# Minibinder designs against a DUF4142 domain-containing protein from Paraburkholderia

Target sequence: MIPSRKAAALVLLAALSLRMYDVHAQHTDQQIAAILMVANRAEIEAGNLALSRSQRRSIQNFAGQMIAEHRDLYQSAVELTQRLMLYPENSRMSEAFRNEGDDNLARLNAADEYAFDGDYLYQQVTYNQQLVHAVDNTLLPSAKNAELKALLVRARVIFILNLDHAIRLQSARVW

Starting binder: MSDLFDPRFLARLRRRLDRSDDPSHDRARLLLEAAIYALRNDDDPEARIIAAALIEEVAKILRRR

Computed backbone of the complex, before any changes:
């Protein structure tokens, strides 16, 4: 029979682990929704610019895919938050992704025709690496609603596939 | 429970996606694998909700193509 002091300690450790996990999660479902919406908007904006600026078909095809997939993901996030009455809420993380997206877009606008494609692909690699890292280490561990977790898994798949595609285009060296 | 969790249905869907050369089906394939992974512990209600949402997304991708 487990002594009552050890049983109390095990219950307290389990409760502290659950509370510490919730506290260490650092983000609510409302904040996670805002992060997804910010990231999707940033990718759509960058993709639209790449469609207008790049003269290479492979870059134009990649950008078109980015726009379509991130618009679809954005619409899914809107539909989920409306159904669950989860009002998106800004956080330090959503501001960081917004600011990085805005800085990236400003750099792309300033790029000349010879630098644009390389700069776009570099930003897609770094931005999607940061998004995958955020999903894995912060957003999925923090999420509580199961449908939001499913949406994060969808987003992760999109981020990874597009990261992989951007790396392959970079490696082609002939843009 | 839903027909979406039938192992024979999921195996057929996996084979269909494995044969496809359509680039949009790469996303569907990974989503299906994530759903199958979630269902390895199918007595978890949360895992079933996640898997159902992922399989529905696979179905949506396949209807567009």
């Amino acid at each position: 029979m487990i002594p009552s002091r050890k049983a109390a300690a095990l219950v307290l450790l389990a409760a502290l682990s659950l509370r510490m996990y919730d506290v260490h999660a650092q983000h609510t479902d409302q904040q996670i929704a805002a992060i997804l919406m910010v990231a999707n908007r940033a990718e759509i904006e960058a993709g639209n610019l790449a469609l207008s600026r790049s003269q290479r078909r492979s870059i134009q095809n990649f950008a078109g895919q980015m726009i379509a997939e991130h618009r679809d993901l954005y619409q899914s996030a809107v539909e989920l938050t409306q159904r669950l009455m989860l009002y998106p809420e800004n956080s330090r993380m959503s501001e960081a992704f917004r600011n990085e997206g805005d800085d990236n877009l400003a750099r792309l606008n300033a790029a000349d025709e010879y630098a644009f494609d390389g700069d776009y692909l570099y930003q897609q690699v770094t931005y999607n690496q940061q998004l995958v890292h955020a999903v894995d280490n912060t957003l999925l561990p923090s999420a509580k609603n199961a449908e939001l977790k499913a949406l994060l898994v969808r987003a992760r798949v999109i981020f990874i596939l597009n990261l992989d595609h951007a790396i392959r285009l970079q490696s082609a060296r002939v843009w | 429970m839903s027909d979406l969790f039938d192992p024979r249905f999921l195996a057929r869907l996996r084979r269909r996606l494995d044969r496809s050369d359509d680039p949009s089906h790469d996303r569907a394939r990974l989503l299906l694998e994530a759903a199958i992974y979630a269902l390895r512990n199918d007595d978890d209600p949360e895992a079933r909700i996640i898997a159902a949402a992922l399989i529905e997304e696979v179905a949506k991708i396949l209807r567009r193509r």

The structures and binding effects below, however plausible, were computed rather than measured.

## Binder helices 2 and 3

R27E and I49M in the binder, compared with the starting design, produced far looser predicted binding. Binder R27 had rested against target I158, and I49 against target A146, but the variant could not be placed reliably. Glutamate reversed a charge and shortened the side chain, while methionine replaced a branched shape with a flexible one. Either could have disturbed the fit.

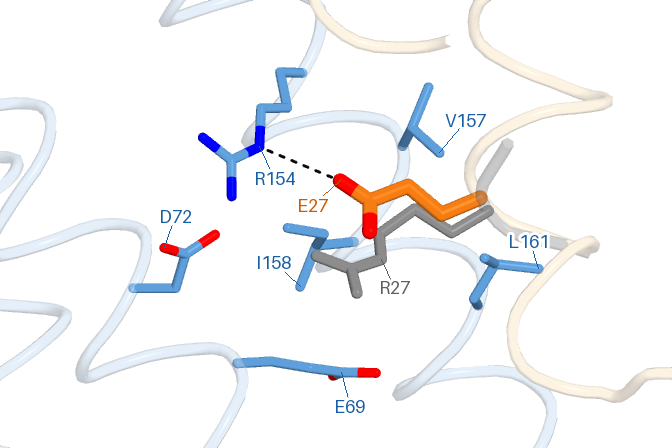
R27E near target E69, D72, R154, V157, I158 and L161, with the old side chain in gray, the new one in orange and target residues in blue. The close-ups each come from a single predicted structure, whose polar contacts are dashed; the discussion ignores those that don't recur across predictions.

With L31F and E57Y, predicted target binding was greatly diminished, and no dependable pose emerged. Binder L31 had lain against target R154 and V157. E57 had formed a salt bridge with target R154 while sitting near the like-charged target D72. Both swaps brought in aromatic bulk, and this design could not separate their effects.

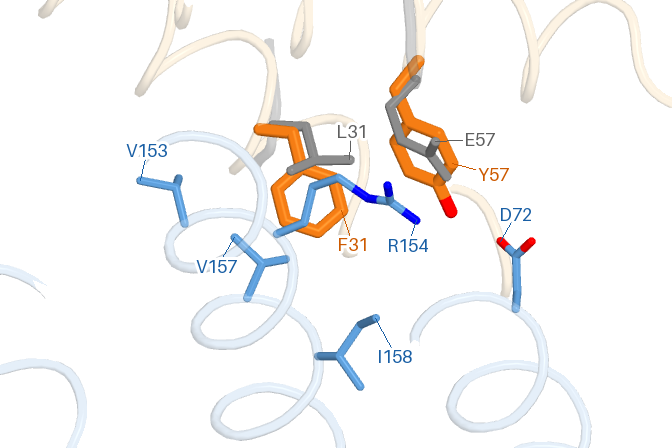
L31F and E57Y near target D72, V153, R154, V157 and I158, with the variant laid onto the earlier pose.

In silico, the L30V and E57Y variant's affinity improved over the running best. Binder Y57 hydrogen-bonded to target D72 and lay against both D72 and R154, plausibly trading the old salt bridge for relief from charge repulsion. V30 kept the contact with target V157 but let go of L161.

The pose shifted too: binder R27 reached target L161 and hydrogen-bonded to N162, binder L31 gained target V153, and binder E46 left target A146. Both swaps were carried forward. Since Y57 fitted here, L31F became the likelier culprit in the previous design.

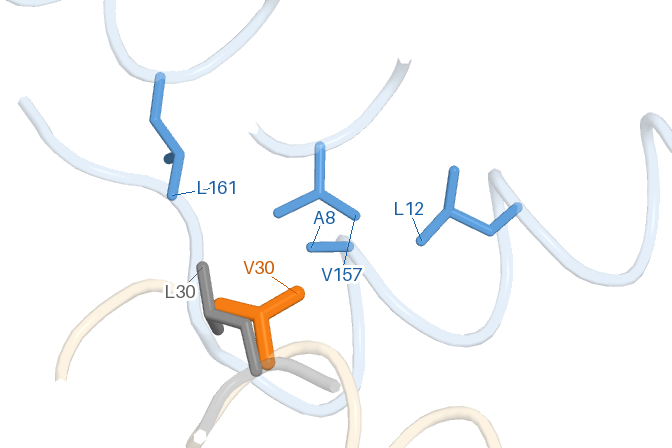
L30V near target A8, L12, V157 and L161, with the old binder laid onto the new pose.

## Helix 3, the binder's tail and their neighbors

Predicted affinity for Y37F and I50S was severely compromised, and the binder's placement became uncertain. Binder Y37 had made no lasting target contact, whereas I50 had covered target A146, K149 and A150. A small, polar serine would cover those alanines and the lysine's hydrocarbon stem poorly, making I50S the more likely cause.

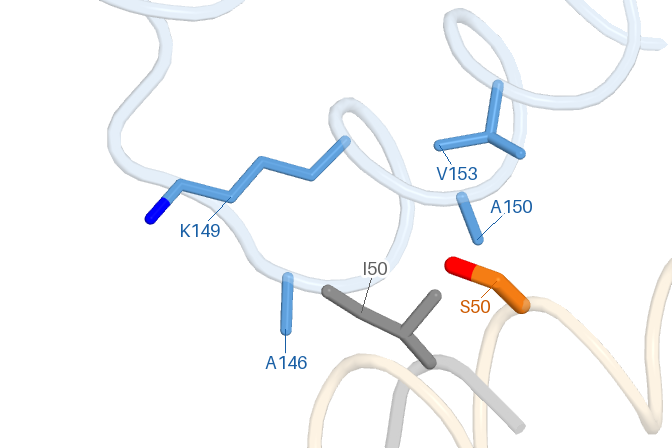
I50S near target A146, K149, A150 and V153.

The E33L, Y57F and R64Y variant was built from the running best and was predicted to be much the weaker binder. No reliable pose was found. Binder E33 had no regular partner on the target, but Y57 had hydrogen-bonded to target D72, and R64, in the binder's tail, had formed a salt bridge with it. Removing both the hydroxyl and the positive charge may have left this aspartate poorly matched.

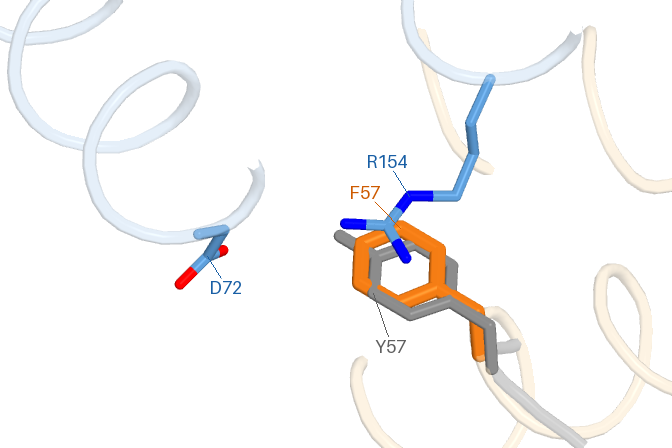
Y57F near target D72 and R154.

L54R and R64N, compared with the running best, produced far looser modelled binding, with no trustworthy placement. Binder L54 had nestled against target A150, V153 and R154. Arginine there would bring a charge onto a largely nonpolar patch, next to another positive residue. Asparagine at binder position 64 could not preserve the salt bridge to target D72, so both swaps were suspect.

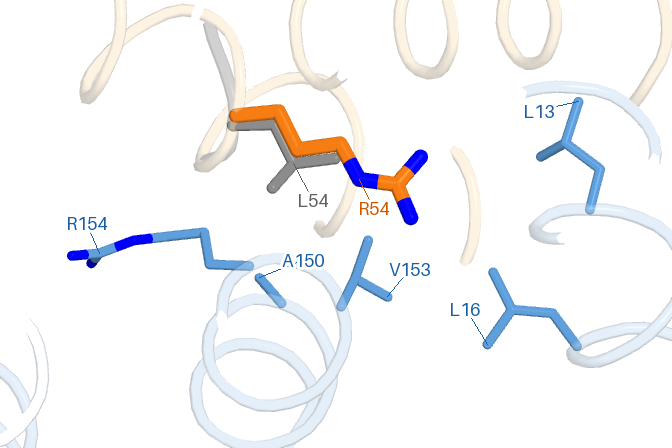
L54R near target L13, L16, A150, V153 and R154, with the variant laid onto the earlier pose.

For mutant L31S and Y57Q, predicted target binding fell sharply, and the pose was unresolved. Binder L31 had spanned target V153, R154 and V157, a surface too broad for serine to cover. Glutamine at binder position 57 could still hydrogen-bond in principle, but lacked the ring that had lain against target D72 and R154. Lost packing at either site could explain the drop.

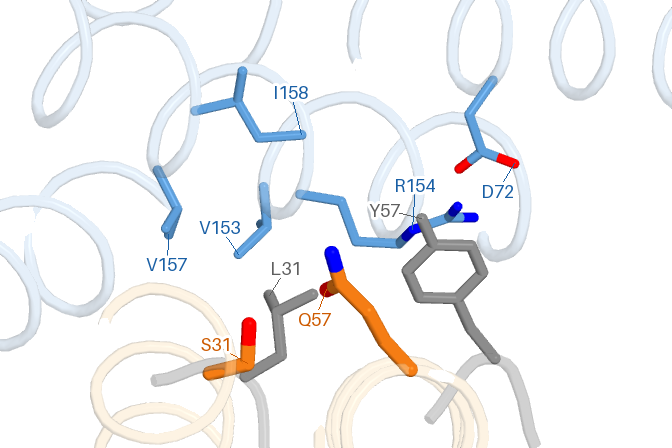
L31S and Y57Q near target D72, V153, R154, V157 and I158.

In silico, the Y37M and E46F variant's affinity declined steeply relative to the running best. Binder position 37 had no stable target contact before or after. Binder E46 had lain along target K149 and formed a salt bridge with it, while F46 met target A146 instead. The lost charge pair was the clearest change, suggesting that a nonpolar contact was a poor substitute.

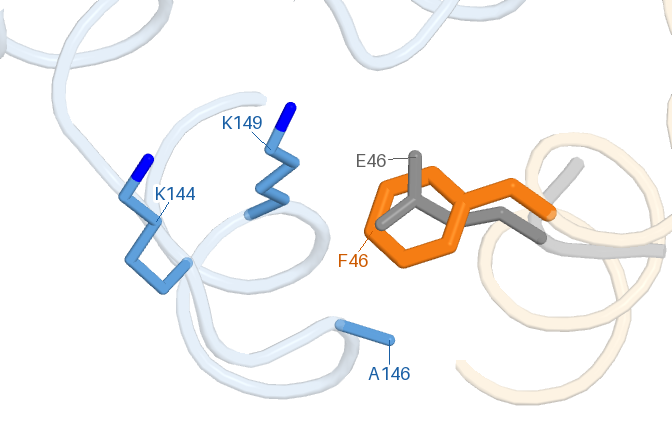
E46F near target K144, A146 and K149.

## The outer part of helix 2 and the nonpolar patch

Predicted affinity for R19A, A34E and Y37G was essentially unaltered, and the swaps were not kept. Binder A34 had only grazed target L12, and E34 found no lasting partner. Binder positions 19, in helix 1, and 37 had none in either form. Even the loss of the whole tyrosine side chain was tolerated here, which pointed further toward I50S and E46F in the earlier designs that changed Y37.

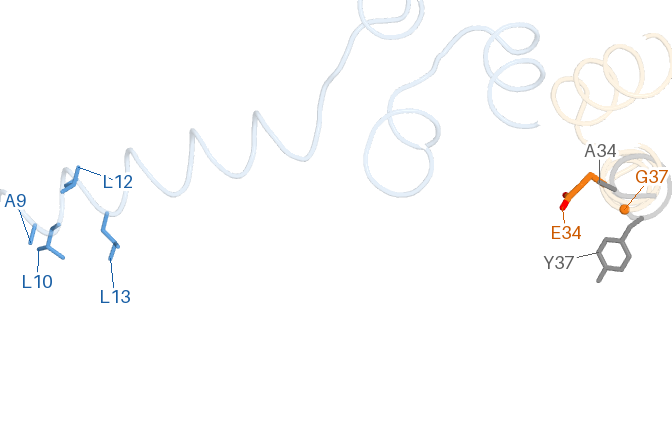
Y37G and A34E near target A9, L10, L12 and L13.

Built from the running best, the L31M, Y37L and L54Q variant was computed to be the weaker binder by a wide margin, and its pose was unreliable. Binder L31 and L54 had shared target V153 and R154, while Y37 had no persistent contact. A more flexible methionine and a polar glutamine probably loosened this shared patch, though neither was tested alone.

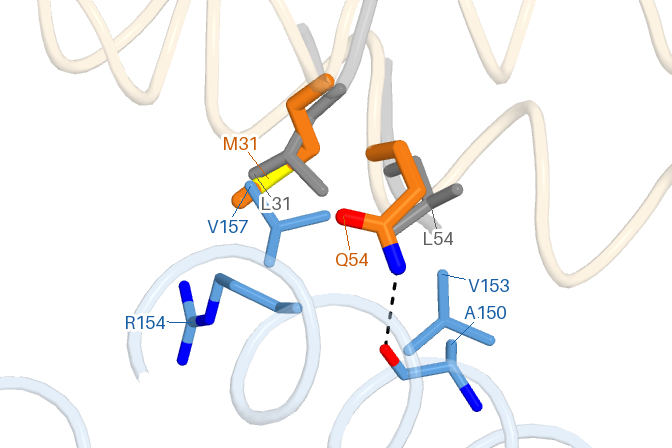
L31M and L54Q near target A150, V153, R154 and V157.

I50L alone produced far looser predicted binding than the running best. Binder I50 had fitted against target A146, K149 and A150, and with leucine no convincing complex formed. The two residues are equal in size and similarly hydrophobic, but branch at different carbons. This site therefore seemed to depend on isoleucine's shape as well as its nonpolar character.

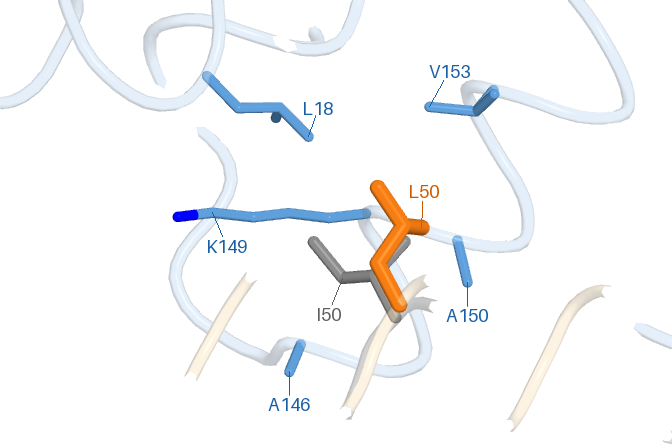
I50L near target L18, A146, K149, A150 and V153.

With D44T and L54I, modelled target binding was greatly diminished, leaving the pose in doubt. Binder D44, in the loop before helix 3, had no regular target contact. L54 had met target A150, V153 and R154, and moving its branch closer to the backbone may have spoiled that fit. An effect of threonine on the loop could not be excluded.

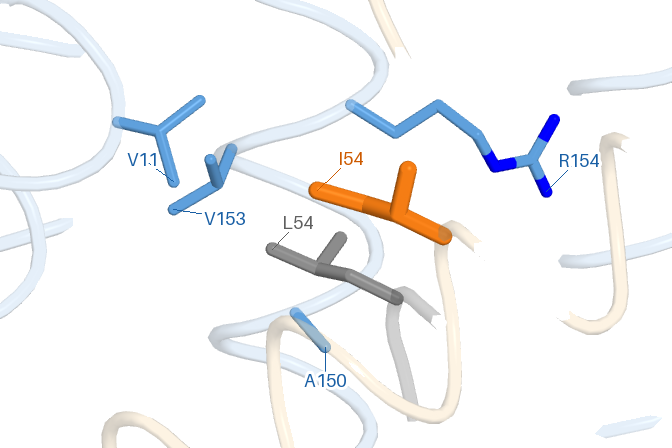
L54I near target V11, A150, V153 and R154.

## The rim of the interface

In silico, the A53S variant's affinity was on par with the running best. Binder position 53, in helix 3, just brushed target A150 as either alanine or serine. The added hydroxyl apparently had little to gain or disrupt, and the swap was not kept.

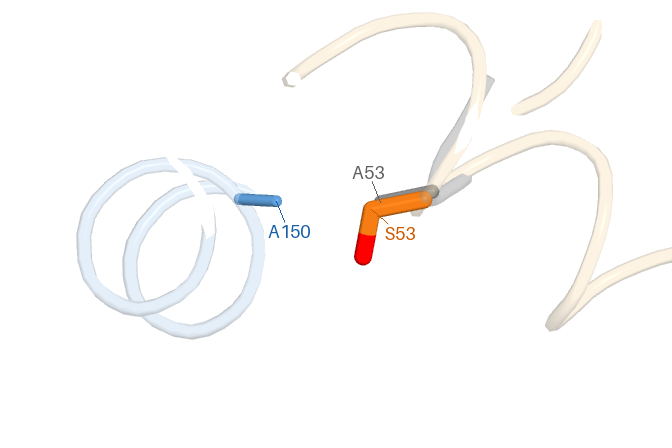
A53S near target A150.

Predicted affinity for R19A, R29A and A38I was improved, and all three were carried forward. None of the original binder residues had held a target contact. In helix 2, A29 now lay against target R5 and I38 lightly touched target L16, while A19 remained without a partner. Removing a positive charge near target R5 and adding nonpolar surface may both have helped, but no single swap could be credited.

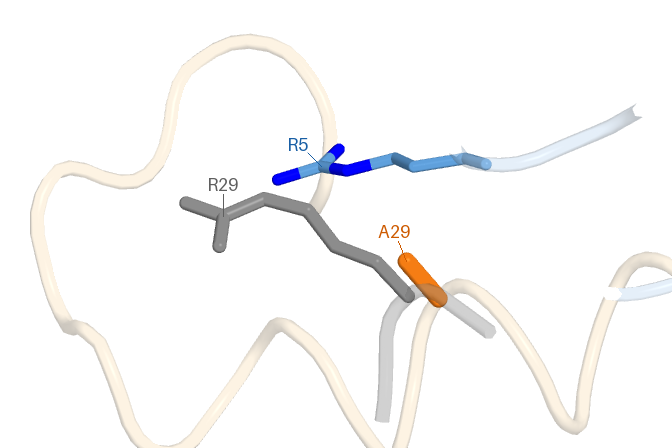
R29A near target R5.

The A53S variant was rebuilt from the new running best and was predicted to be neither stronger nor weaker. Binder S53 kept alanine's slight contact with target A150 and also skimmed E147. Such glancing contacts seemed to count for little, and alanine stayed.

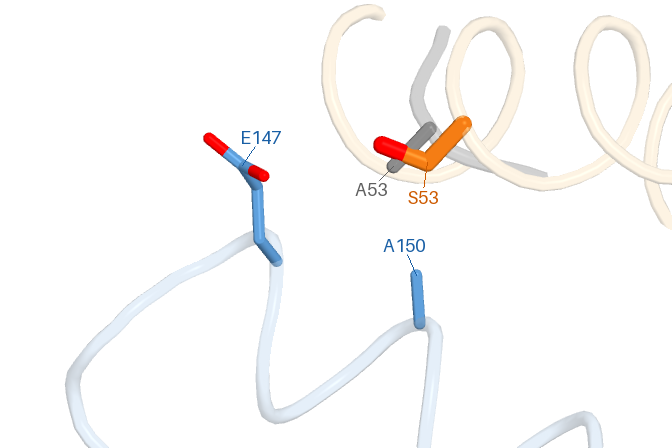
A53S near target E147 and A150.

D44S in the binder, compared with the running best, produced tighter predicted binding and was carried forward. Neither aspartate nor serine at this loop position made a sustained target contact, although the pose shifted. The contacts did not explain the gain, which may have come indirectly from the loop's shape or charge.

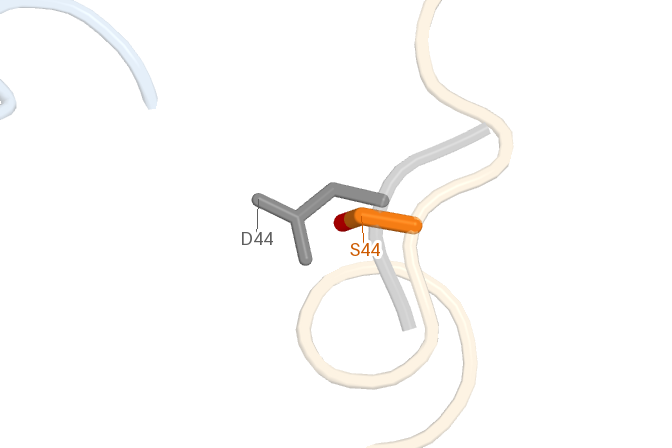
D44S, with no target residue close enough to be drawn.

## The middle of helix 2

For mutant A34E and R65Q, predicted target binding was preserved. Binder A34 had been at the fringe of target A14, and the longer E34 reached target V153. The binder's last residue, position 65, had no lasting contact in either form, while binder Y57 lost its packing against target D72. The gain and loss may have offset each other, and neither swap was kept.

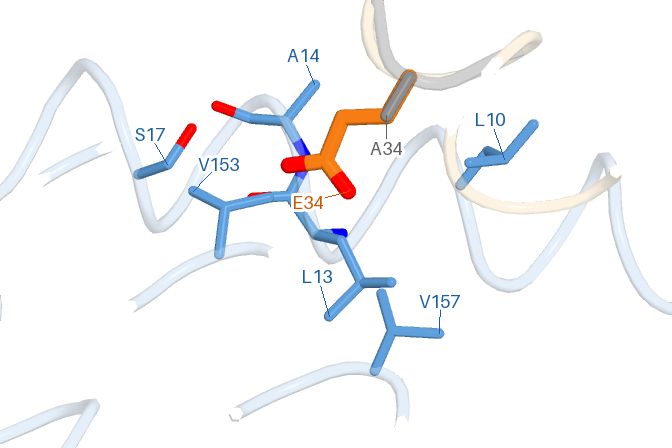
A34E near target L10, L13, A14, S17, V153 and V157.

In silico, A34E alone also left affinity level with the running best. This time binder E34 traded alanine's faint contact with target A14 for one with target L13. The pose shifted, and binder D26 formed a salt bridge with target R5. The changing partners of E34 suggested that it had no well-defined site, and it was again left out.

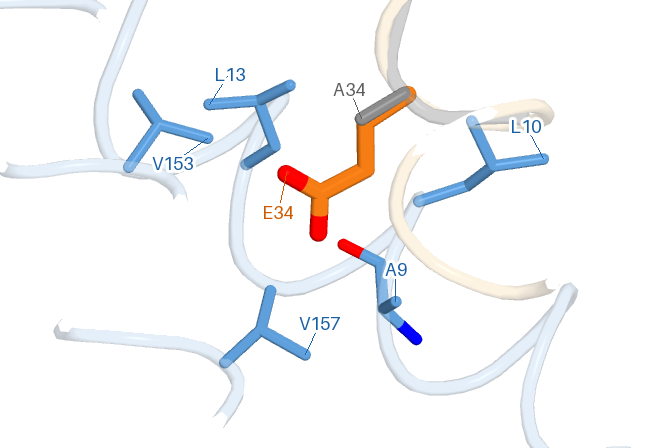
A34E near target A9, L10, L13, V153 and V157.

Predicted affinity for L31F alone was severely compromised. Binder F31 kept target R154 and V157 but exchanged V153 for I158. As the pose shifted, binder L54 lost target A150, and binder R14 came near the like-charged target K6. New contacts from binder D26 to target R5 and from binder A34 to target L13 did not make up for this. The ring probably levered the helices out of their close fit.

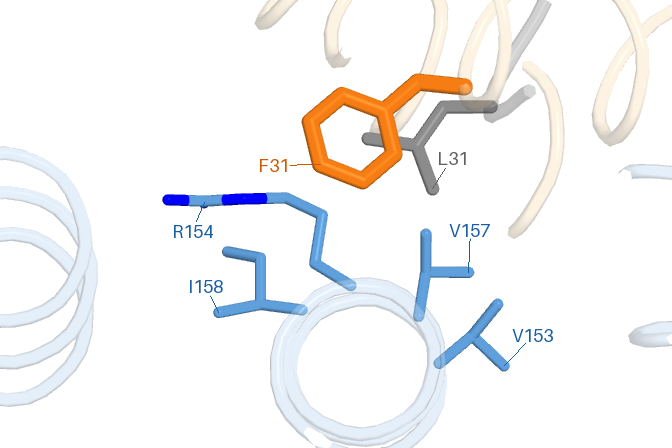
L31F near target V153, R154, V157 and I158.

## What the target wants from a binder

The best design overall carried R19A, R29A, L30V, A38I, D44S and E57Y. It had a confidently modelled interface and was predicted to bind far better than the starting design.

Final binder: MSDLFDPRFLARLRRRLDASDDPSHDRAAVLLEAAIYILRNDDSPEARIIAAALIEYVAKILRRR

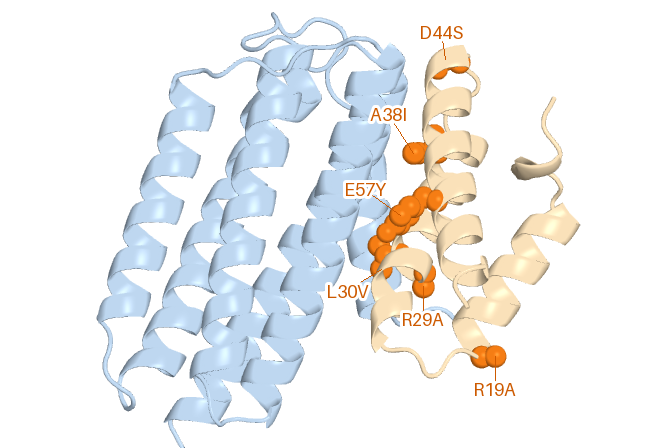
The whole final complex, with the target in pale blue, the binder in pale orange and the side chains that differ from the start as orange spheres.

The predictions favored closely fitted aliphatic side chains along the target helix from A146 to V157. Binder I49 and I50 covered the A146 end, L54 and L31 shared V153 and R154, and V30 met V157. Binder I38 added a contact with target L18. The firmest evidence was for isoleucine at position 50 and leucine at 31, where single swaps were costly. Leucine at 54 also appeared important, though it was only replaced alongside other swaps.

Around this core, the predictions favored complementary polar groups: binder E46 against target K149, and binder Y57 and R64 against target D72. In the final model, binder R27 formed a salt bridge with target E69, lay against L161 and hydrogen-bonded to N162. Serine was preferred to aspartate at binder position 44 for reasons that remained unclear, while positions 34 and 53 tolerated the swaps tried without benefit.

The predictions argued against aromatic bulk at binder position 31, polar residues or altered branching at 50 and 54, and removing the partners of target K149 and D72.